The target is a hydrolase with this sequence: MATLRAPRPERATSMPERIYLAGPMSPASFGLSEAPSDWDWNHPAFNRLAAQYRAQGYEVVNPAELDAEAGDVGDLEWHEYLRRDIKVLADCTRIVMLPGWHNSKGARLEHYIASELGFEVDYL

The starting binder is a nanobody (VHH) with this sequence: EVQLVESGGGLVQPGRSLTLSCAASGFTVSNYAMGWYRQAPGKQRELVAAINGEITYYADSVKGRFTISRDNAKNSIYLQMNSLRPEDTALYYCAAYDFDLDETYWGQGTQVTVSS

Predicted structure:
């Protein structure tokens, strides 16, 4: 009845225990070529989830916070954002897929990479 | 097979409310961008409201009056239309957009007519 899973030696892992949040942000997932002036890039959802997981004791990489720390970098290209995110993703051990991730090119790439890296994958 | 079935259209007086429903089959609505479009006589089809995850979009002409929502258990989306105006008269379509395939799937449309 009870399911026992033999965990890896948790104390011995050399990687930080971090969750990466992945999901839709851009208006392109709706077929919109430009962001409306009040577009929030889904930051409220990312920030709320980051707070929830941090309250559970997880270290969380939240792309919304990375974007906010960078400020307005309107001349960054897709591949520059992706390179930043891949570097940080590689230091995580779990990825959480926010709803709508199938219609997000970045989230789908992060999902594929995380899966290949052996992450635990959670779907909301 | 992907199917979208709209319902809830009808004739209503200005200032009243109406709720449109769209039941989806062949895919899971929570994983995809879903939306409502409308086409009035003599006008181009326009996006009215869309939802992907927790992201919502509304055309300026309907902000504050219309609300899109999703019910994952029923695999459905809805459009709550309040304070209806004659200019909201249109054929309303449910749509699902698959970014990876660059395809849009359409329902048959449901007519909304706002008239005295």
């Amino acid at each position: 009845m009870a399911t026992l899973r033999a965990p890896r030696p948790e104390r011995a892992t050399s990687m930080p225990e971090r969750i990466y949040l992945a999901g839709p942000m851009s208006p392109a997932s709706f077929g919109l070529s430009e962001a409306p002036s009040d577009w929030d890039w889904n930051h409220p959802a990312f920030n709320r989830l980051a707070a929830q997981y941090r309250a559970q004791g997880y270290e969380v990489v939240n792309p919304a916070e990375l974007d906010a720390e960078a400020g307005d970098v309107g001349d960054l290209e897709w591949h520059e954002y992706l390179r930043r995110d891949i570097k940080v993703l590689a230091d995580c051990t779990r990825i959480v897929m926010l709803p709508g991730w199938h219609n997000s090119k970045g989230a789908r790439l992060e999902h594929y990479i995380a899966s290949e890296l052996g992450f635990e994958v959670d779907y909301l | 097979e992907v199917q979208l079935v709209e319902s809830g259209g009808g004739l209503v007086q200005p200032g009243r409310s109406l709720t449109l429903s769209c039941a989806a089959s062949g895919f899971t609505v929570s994983n995809y961008a879903m939306g409502w479009y409308r086409q009035a006589p003599g006008k181009q089809r326009e996006l009215v409201a869309a939802i992907n995850g927790e992201i919502t979009y509304y055309a300026d002409s309907v902000k504050g009056r219309f609300t899109i929502s999703r019910d994952n258990a029923k695999n459905s989306i809805y459009l709550q239309m309040n304070s209806l105006r004659p200019e909201d008269t249109a054929l309303y379509y449910c749509a699902a957009y698959d970014f990876d395939l660059d395809e849009t799937y359409w329902g048959q449309g449901t007519q909304v007519t706002v008239s005295s």

The site spans helices and loops, mainly from target Pro24 to Arg48 and from Gly100 to Arg108. The binder's CDR2 lies against target Pro24, Phe30, Leu32 and Trp39, while CDR1 meets target His102 and Asn103, and CDR3 reaches target Ser29, Asn103 and Lys105. Binder Glu54, Lys63 and Asp100 form salt bridges with target Arg48, Asp38 and Arg108, respectively.

Residues are numbered sequentially along each chain, with no antibody numbering scheme. All structures and outcomes here are computed predictions, and none comes from an experiment. Each design is compared with its parent, the highest-ranked sequence up to that point.

## Design 1: Phe99→Met

Phe99→Met in CDR3 is expected to enhance affinity, and this design becomes the parent. Phenylalanine rests against target Asn103 and Lys105, whereas methionine keeps only Asn103. Elsewhere, binder Asn31 gains a hydrogen bond to target His102 and binder Tyr57 reaches target Phe30, while binder Ser30, Tyr32 and Glu54 give up contacts. The flexible side chain may let the whole interface settle differently.

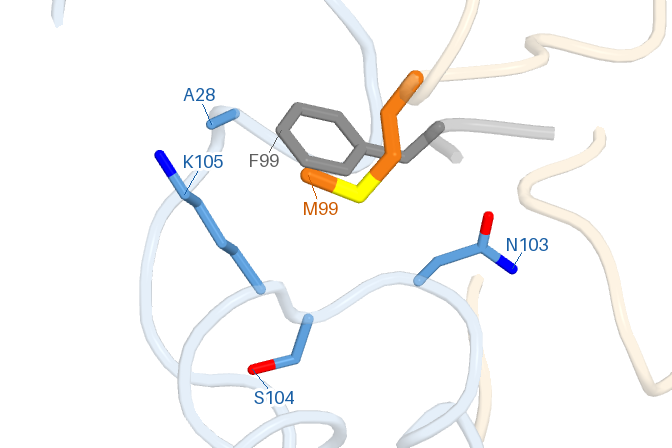
Phe99→Met, with the old side chain in gray, the new one in orange, and target Ala28, Asn103, Ser104 and Lys105 in blue. Each close-up shows one of several predicted models, with close polar atoms joined by dashes; the text follows the consensus of the predictions, so the two can differ.

## Design 2: Gly53→Leu

Gly53→Leu in CDR2 ranks far lower than the parent. Glycine only grazes target Pro99 and Gly100, and the leucine variant cannot be placed reliably on the target. There may be too little room here for a branched side chain.

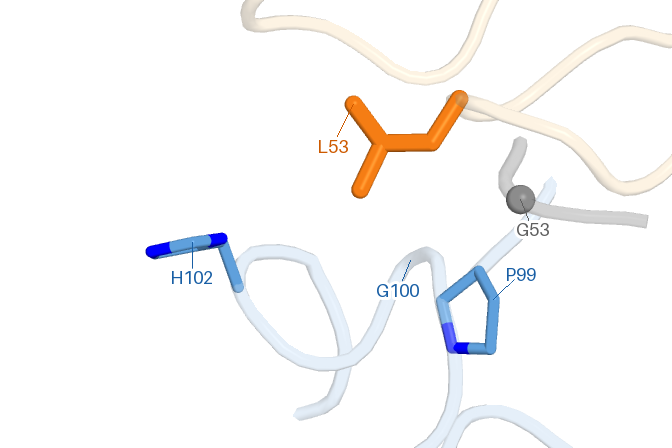
Gly53→Leu beside target Pro99, Gly100 and His102.

## Design 3: Gly53→Asn

Gly53→Asn is predicted to diminish binding sharply. Putting a polar side chain beside target Pro99 and Gly100 also leaves the binding mode uncertain. Since leucine and asparagine fare alike, the position probably depends on glycine's small size or backbone freedom.

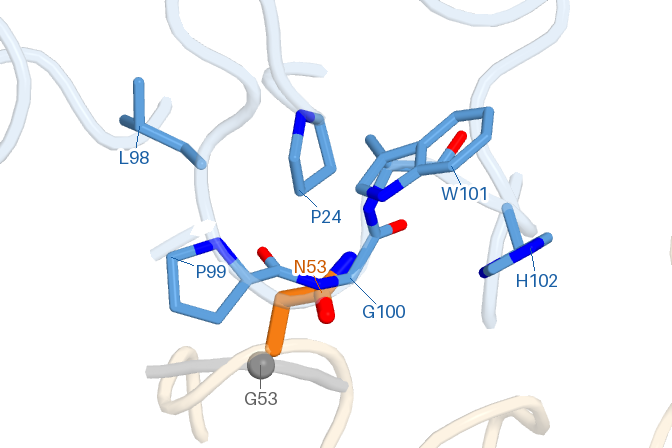
Gly53→Asn laid onto the parent's pose, near target Pro24, Pro99, Gly100 and Trp101.

## Design 4: Tyr97→His

With Tyr97→His in CDR3, the design ranks lower. Tyrosine lies across target Ser29, Phe30 and Gly31, but histidine only brushes target Ser29 and Asn103. Binder Asn31 also loses its hydrogen bond to target His102. The smaller ring seems unable to cover the same surface.

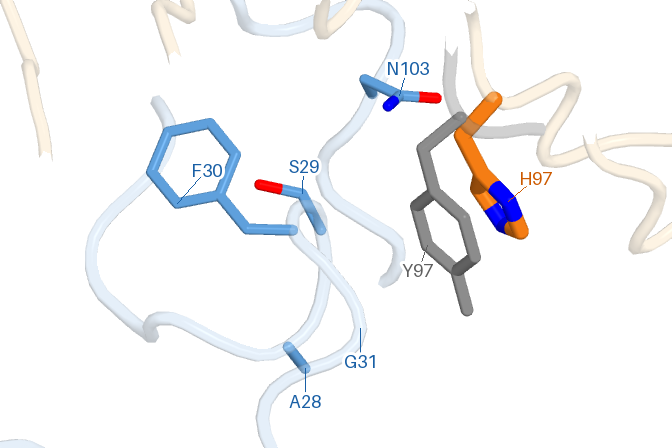
Tyr97→His with target Ser29, Phe30, Gly31 and Asn103.

## Design 5: Tyr32→Phe

Tyr32→Phe in CDR1 leaves predicted binding about the same, so the parent keeps tyrosine. Either ring makes only glancing contact with target Asn103, which suggests that the hydroxyl contributes little.

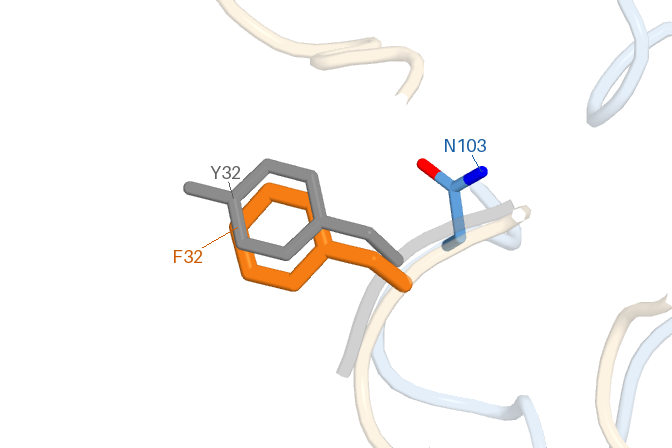
Tyr32→Phe near target Asn103.

## Design 6: Tyr32→Arg

Tyr32→Arg is expected to reduce affinity. Arginine trades the light touch on target Asn103 for no stable contact at all. Binder Asn52 loses its packing and hydrogen bond with target Gly100, and binder Tyr57 leaves target Phe30. An aromatic ring at position 32 may help indirectly, by supporting the shape of the binding loops.

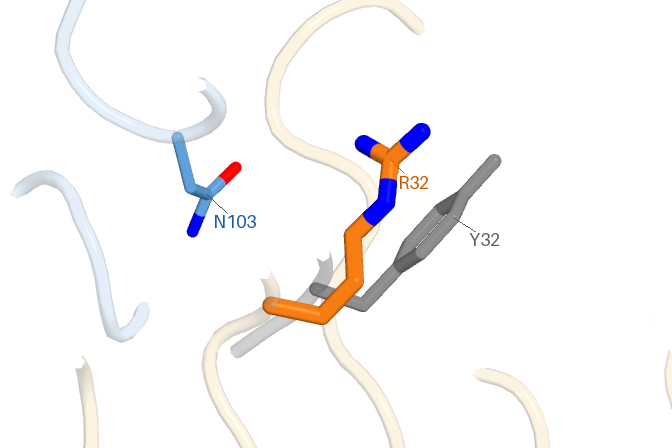
Tyr32→Arg near target Asn103.

## Design 7: Asn52→His

A large drop in affinity is predicted for Asn52→His in CDR2. Asparagine hydrogen-bonds to target Ser29 and the Gly100 backbone while resting against target Phe30 and Gly100, so it links both halves of the site. Histidine gives no dependable model of the complex, probably because its ring cannot reproduce the compact amide's bonding geometry.

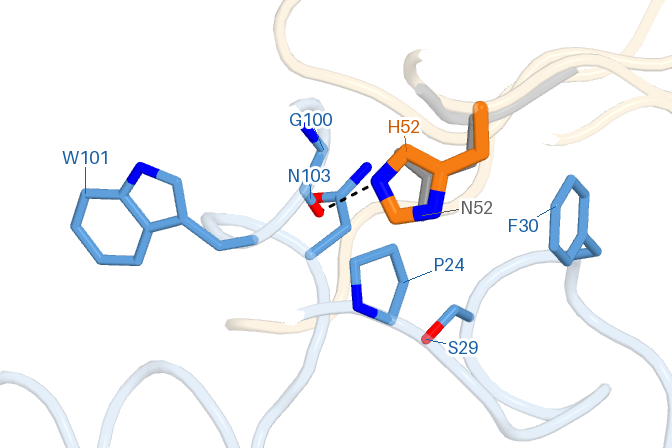
Asn52→His among target Ser29, Phe30, Gly100 and Asn103.

## Design 8: Ala50→Ser

Ala50→Ser in CDR2 ranks far lower. The alanine methyl group sits against target Phe30, and with serine the binder's placement becomes uncertain. A likely cost is burying a hydroxyl against that nonpolar ring without a hydrogen-bond partner.

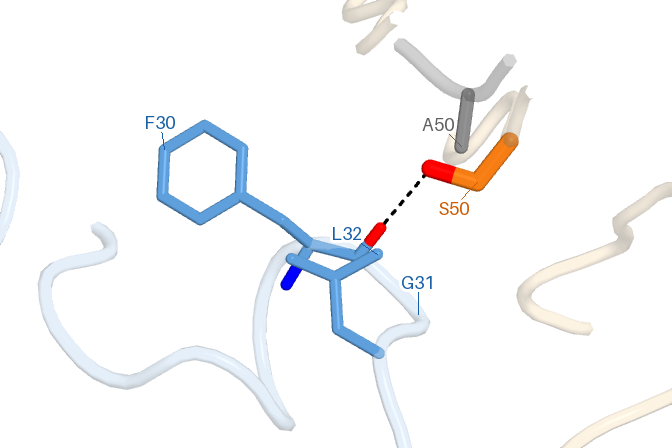
Ala50→Ser beside target Phe30, Gly31 and Leu32.

## Design 9: Asn31→Phe

Asn31→Phe in CDR1 is predicted to boost binding and joins Met99 in the parent. The hydrogen bond to target His102 disappears, but packing against that residue and the backbone hydrogen bond to target Asn103 remain. Binder Asn52 also gains packing and a hydrogen bond with target Asn103. The benefit may come from these additions, from offering the histidine a broad aromatic surface, or from both.

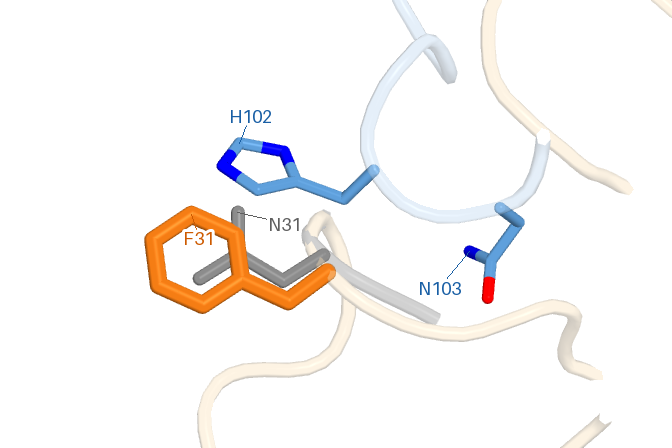
Asn31→Phe with target His102 and Asn103.

## Design 10: Ala33→Ile

Ala33→Ile in CDR1 is expected to reduce affinity greatly. In the parent, this alanine contacts target Phe30, as binder Ala50 does. Isoleucine yields no convincing bound arrangement. It is nonpolar too, so its branched bulk is the likelier problem, crowding the target's ring.

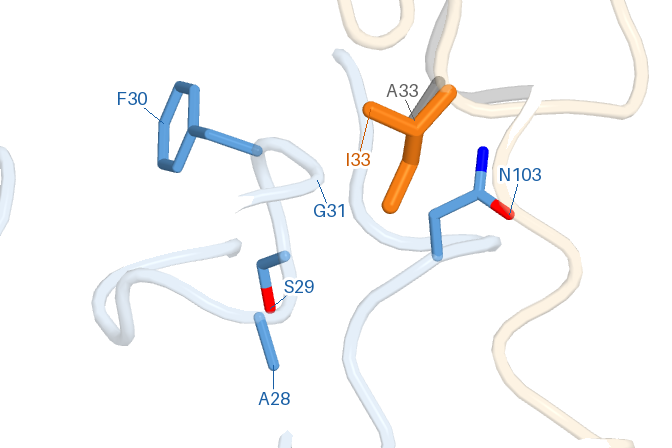
Ala33→Ile near target Ser29, Phe30 and Asn103.

## Design 11: Tyr97→Phe

The design carrying Tyr97→Phe ranks far lower. Tyrosine covers target Ser29, Phe30 and Gly31, and removing just its hydroxyl leaves no trustworthy pose. The polar tip may suit this stretch of the target, but the parent shows no hydrogen bond from it, so the contacts do not explain the size of the loss.

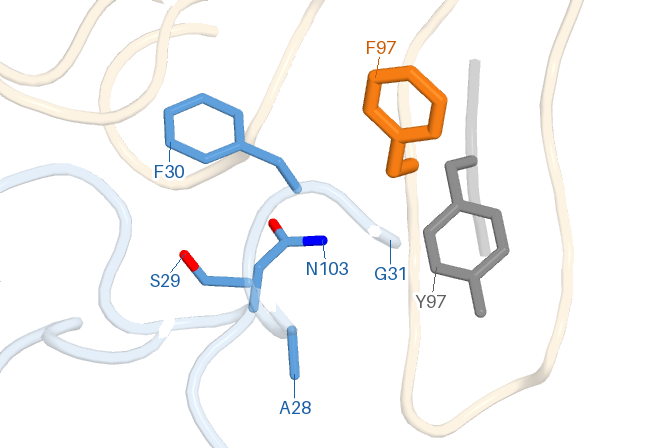
Tyr97→Phe beside target Ser29, Phe30 and Gly31.

## Design 12: Glu54→Pro

Glu54→Pro in CDR2 is predicted to diminish binding severely. The salt bridge to target Arg48 gives way to packing against target Pro99. Binder Met99 picks up target Ser104, but binder Asn52 loses its packing against target Gly100 and Asn103 and its hydrogen bond to the latter. Proline's constrained backbone may distort the loop that positions Asn52.

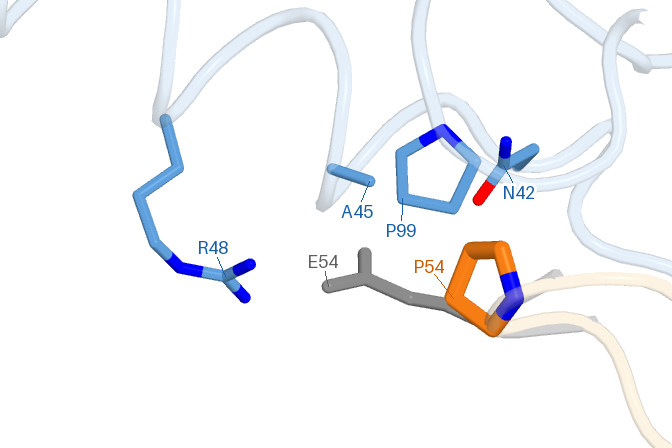
Glu54→Pro with target Asn42, Ala45, Arg48 and Pro99.

## Design 13: Tyr97→Leu

Much lower affinity is expected from Tyr97→Leu. Where tyrosine spans target Ser29 to Gly31, leucine gives no well-defined complex. Histidine is the least damaging of the three replacements, though in an earlier parent, which hints that this position prefers a ring bearing a polar group.

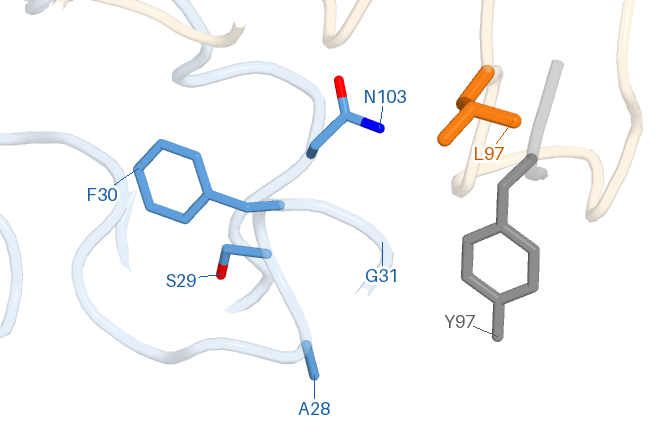
Tyr97→Leu near target Ser29, Phe30, Gly31 and Asn103.

## Design 14: Gly53→Leu

Gly53→Leu, now made in the parent that carries Phe31, again ranks far lower. Glycine still just skims target Pro99 and Gly100, and leucine again leaves the pose unresolved. The CDR1 mutation apparently does nothing to relax the constraint here.

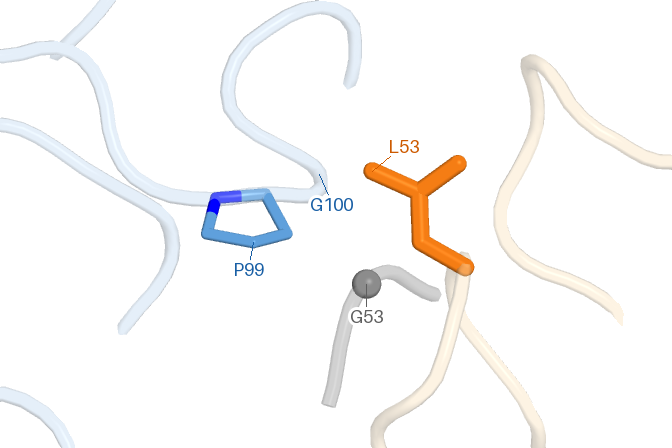
Gly53→Leu beside target Pro99 and Gly100.

## Design 15: Met99→Trp

Met99→Trp is predicted to diminish binding by a wide margin. In this parent, methionine fits against target Ser29 and Asn103, while the tryptophan variant has no reliable placement. Together with methionine's advantage over phenylalanine, this suggests that a slim, flexible chain fits better than a rigid ring.

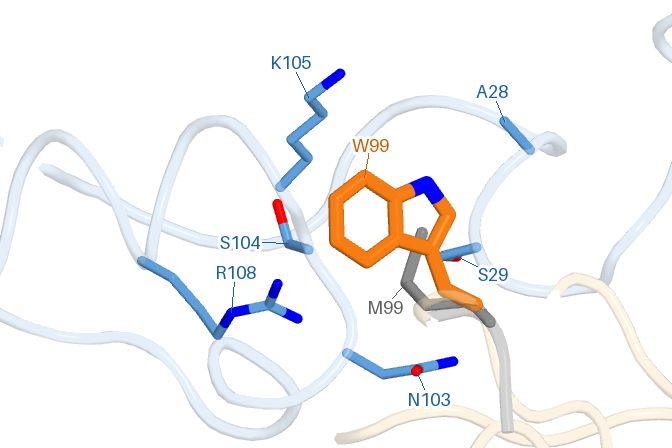
Met99→Trp among target Ser29, Asn103, Lys105 and Arg108.

## Design 16: Phe31→Tyr

Phe31→Tyr ranks about level with the parent and is not carried forward. Tyrosine keeps the packing against target His102 but lacks the backbone hydrogen bond to target Asn103. The shared aromatic ring appears to be what matters most.

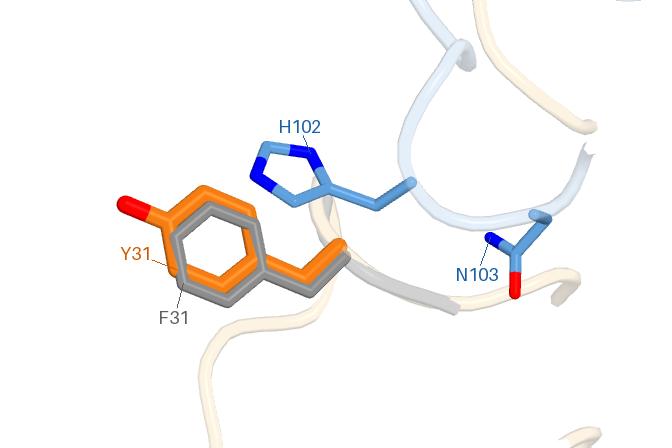
Phe31→Tyr with target His102 and Asn103.

## Design 17: Glu54→Trp

Glu54→Trp is expected to enhance affinity, and the mutation is kept. Tryptophan gives up the salt bridge to target Arg48 and nestles against target Ala45, Leu49, Leu98 and Pro99. Covering this hydrophobic patch plausibly outweighs the lost charge pair. Proline removes the same salt bridge, so its poor ranking more likely reflects the disturbance of binder Asn52.

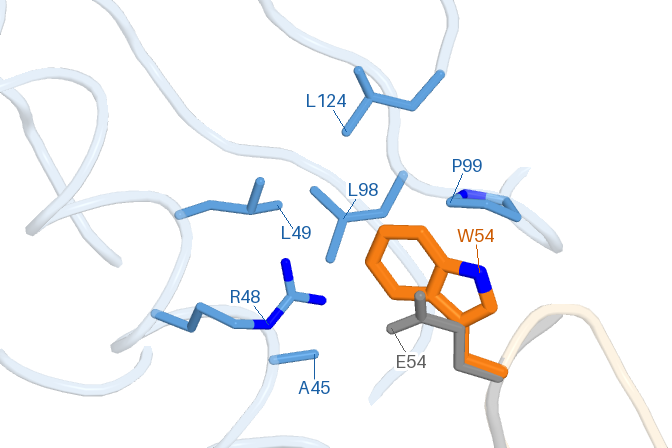
Glu54→Trp among target Ala45, Arg48, Leu49, Leu98 and Pro99.

## The nanobody and its site

The best design overall is Asn31→Phe + Glu54→Trp + Phe99→Met. It ranks far higher than the start, and its interface is predicted with confidence.

Its sequence is: EVQLVESGGGLVQPGRSLTLSCAASGFTVSFYAMGWYRQAPGKQRELVAAINGWITYYADSVKGRFTISRDNAKNSIYLQMNSLRPEDTALYYCAAYDMDLDETYWGQGTQVTVSS

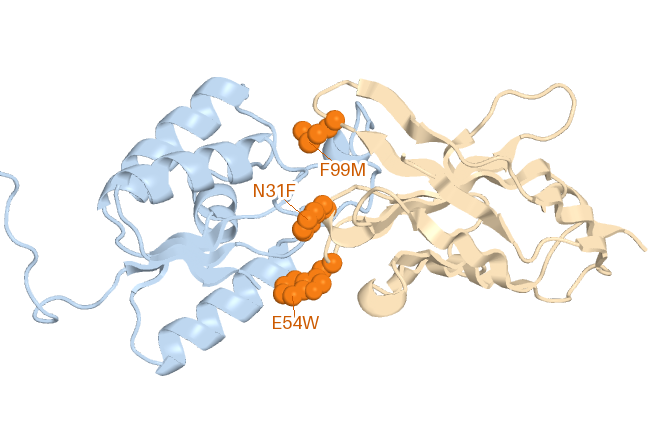
The whole final complex, with the target in pale blue, the binder in pale orange and the side chains that differ from the start as orange spheres.

The predictions favor a binder that fits closely around target Phe30, with small nonpolar alanines at binder positions 33 and 50 and tyrosine at 97. Binder Asn52 supplies hydrogen bonds to target Ser29, Gly100 and Asn103, with glycine preferred next to it at 53. Around this core, the favored binder residues are an aromatic at 31 against target His102, tryptophan at 54 on the patch containing target Leu49 and Leu98, and flexible methionine at 99 beside target Asn103 and Lys105. Either tyrosine or phenylalanine serves at binder position 32.

Binder Leu47, Ile55 and Tyr57 extend the modelled packing over target Pro24, Leu32, Pro36 and Trp39, and binder Lys63 and Asp100 keep their salt bridges to target Asp38 and Arg108. No design varies these positions, so their preferences remain untested.

In the binder, the predictions argue against added bulk at 33, 52 or 53, a hydroxyl at 50, arginine at 32, proline at 54, large rings at 99, and histidine, phenylalanine or leucine at 97. They favor leaving the core intact and adding aromatic surface at 31 and 54.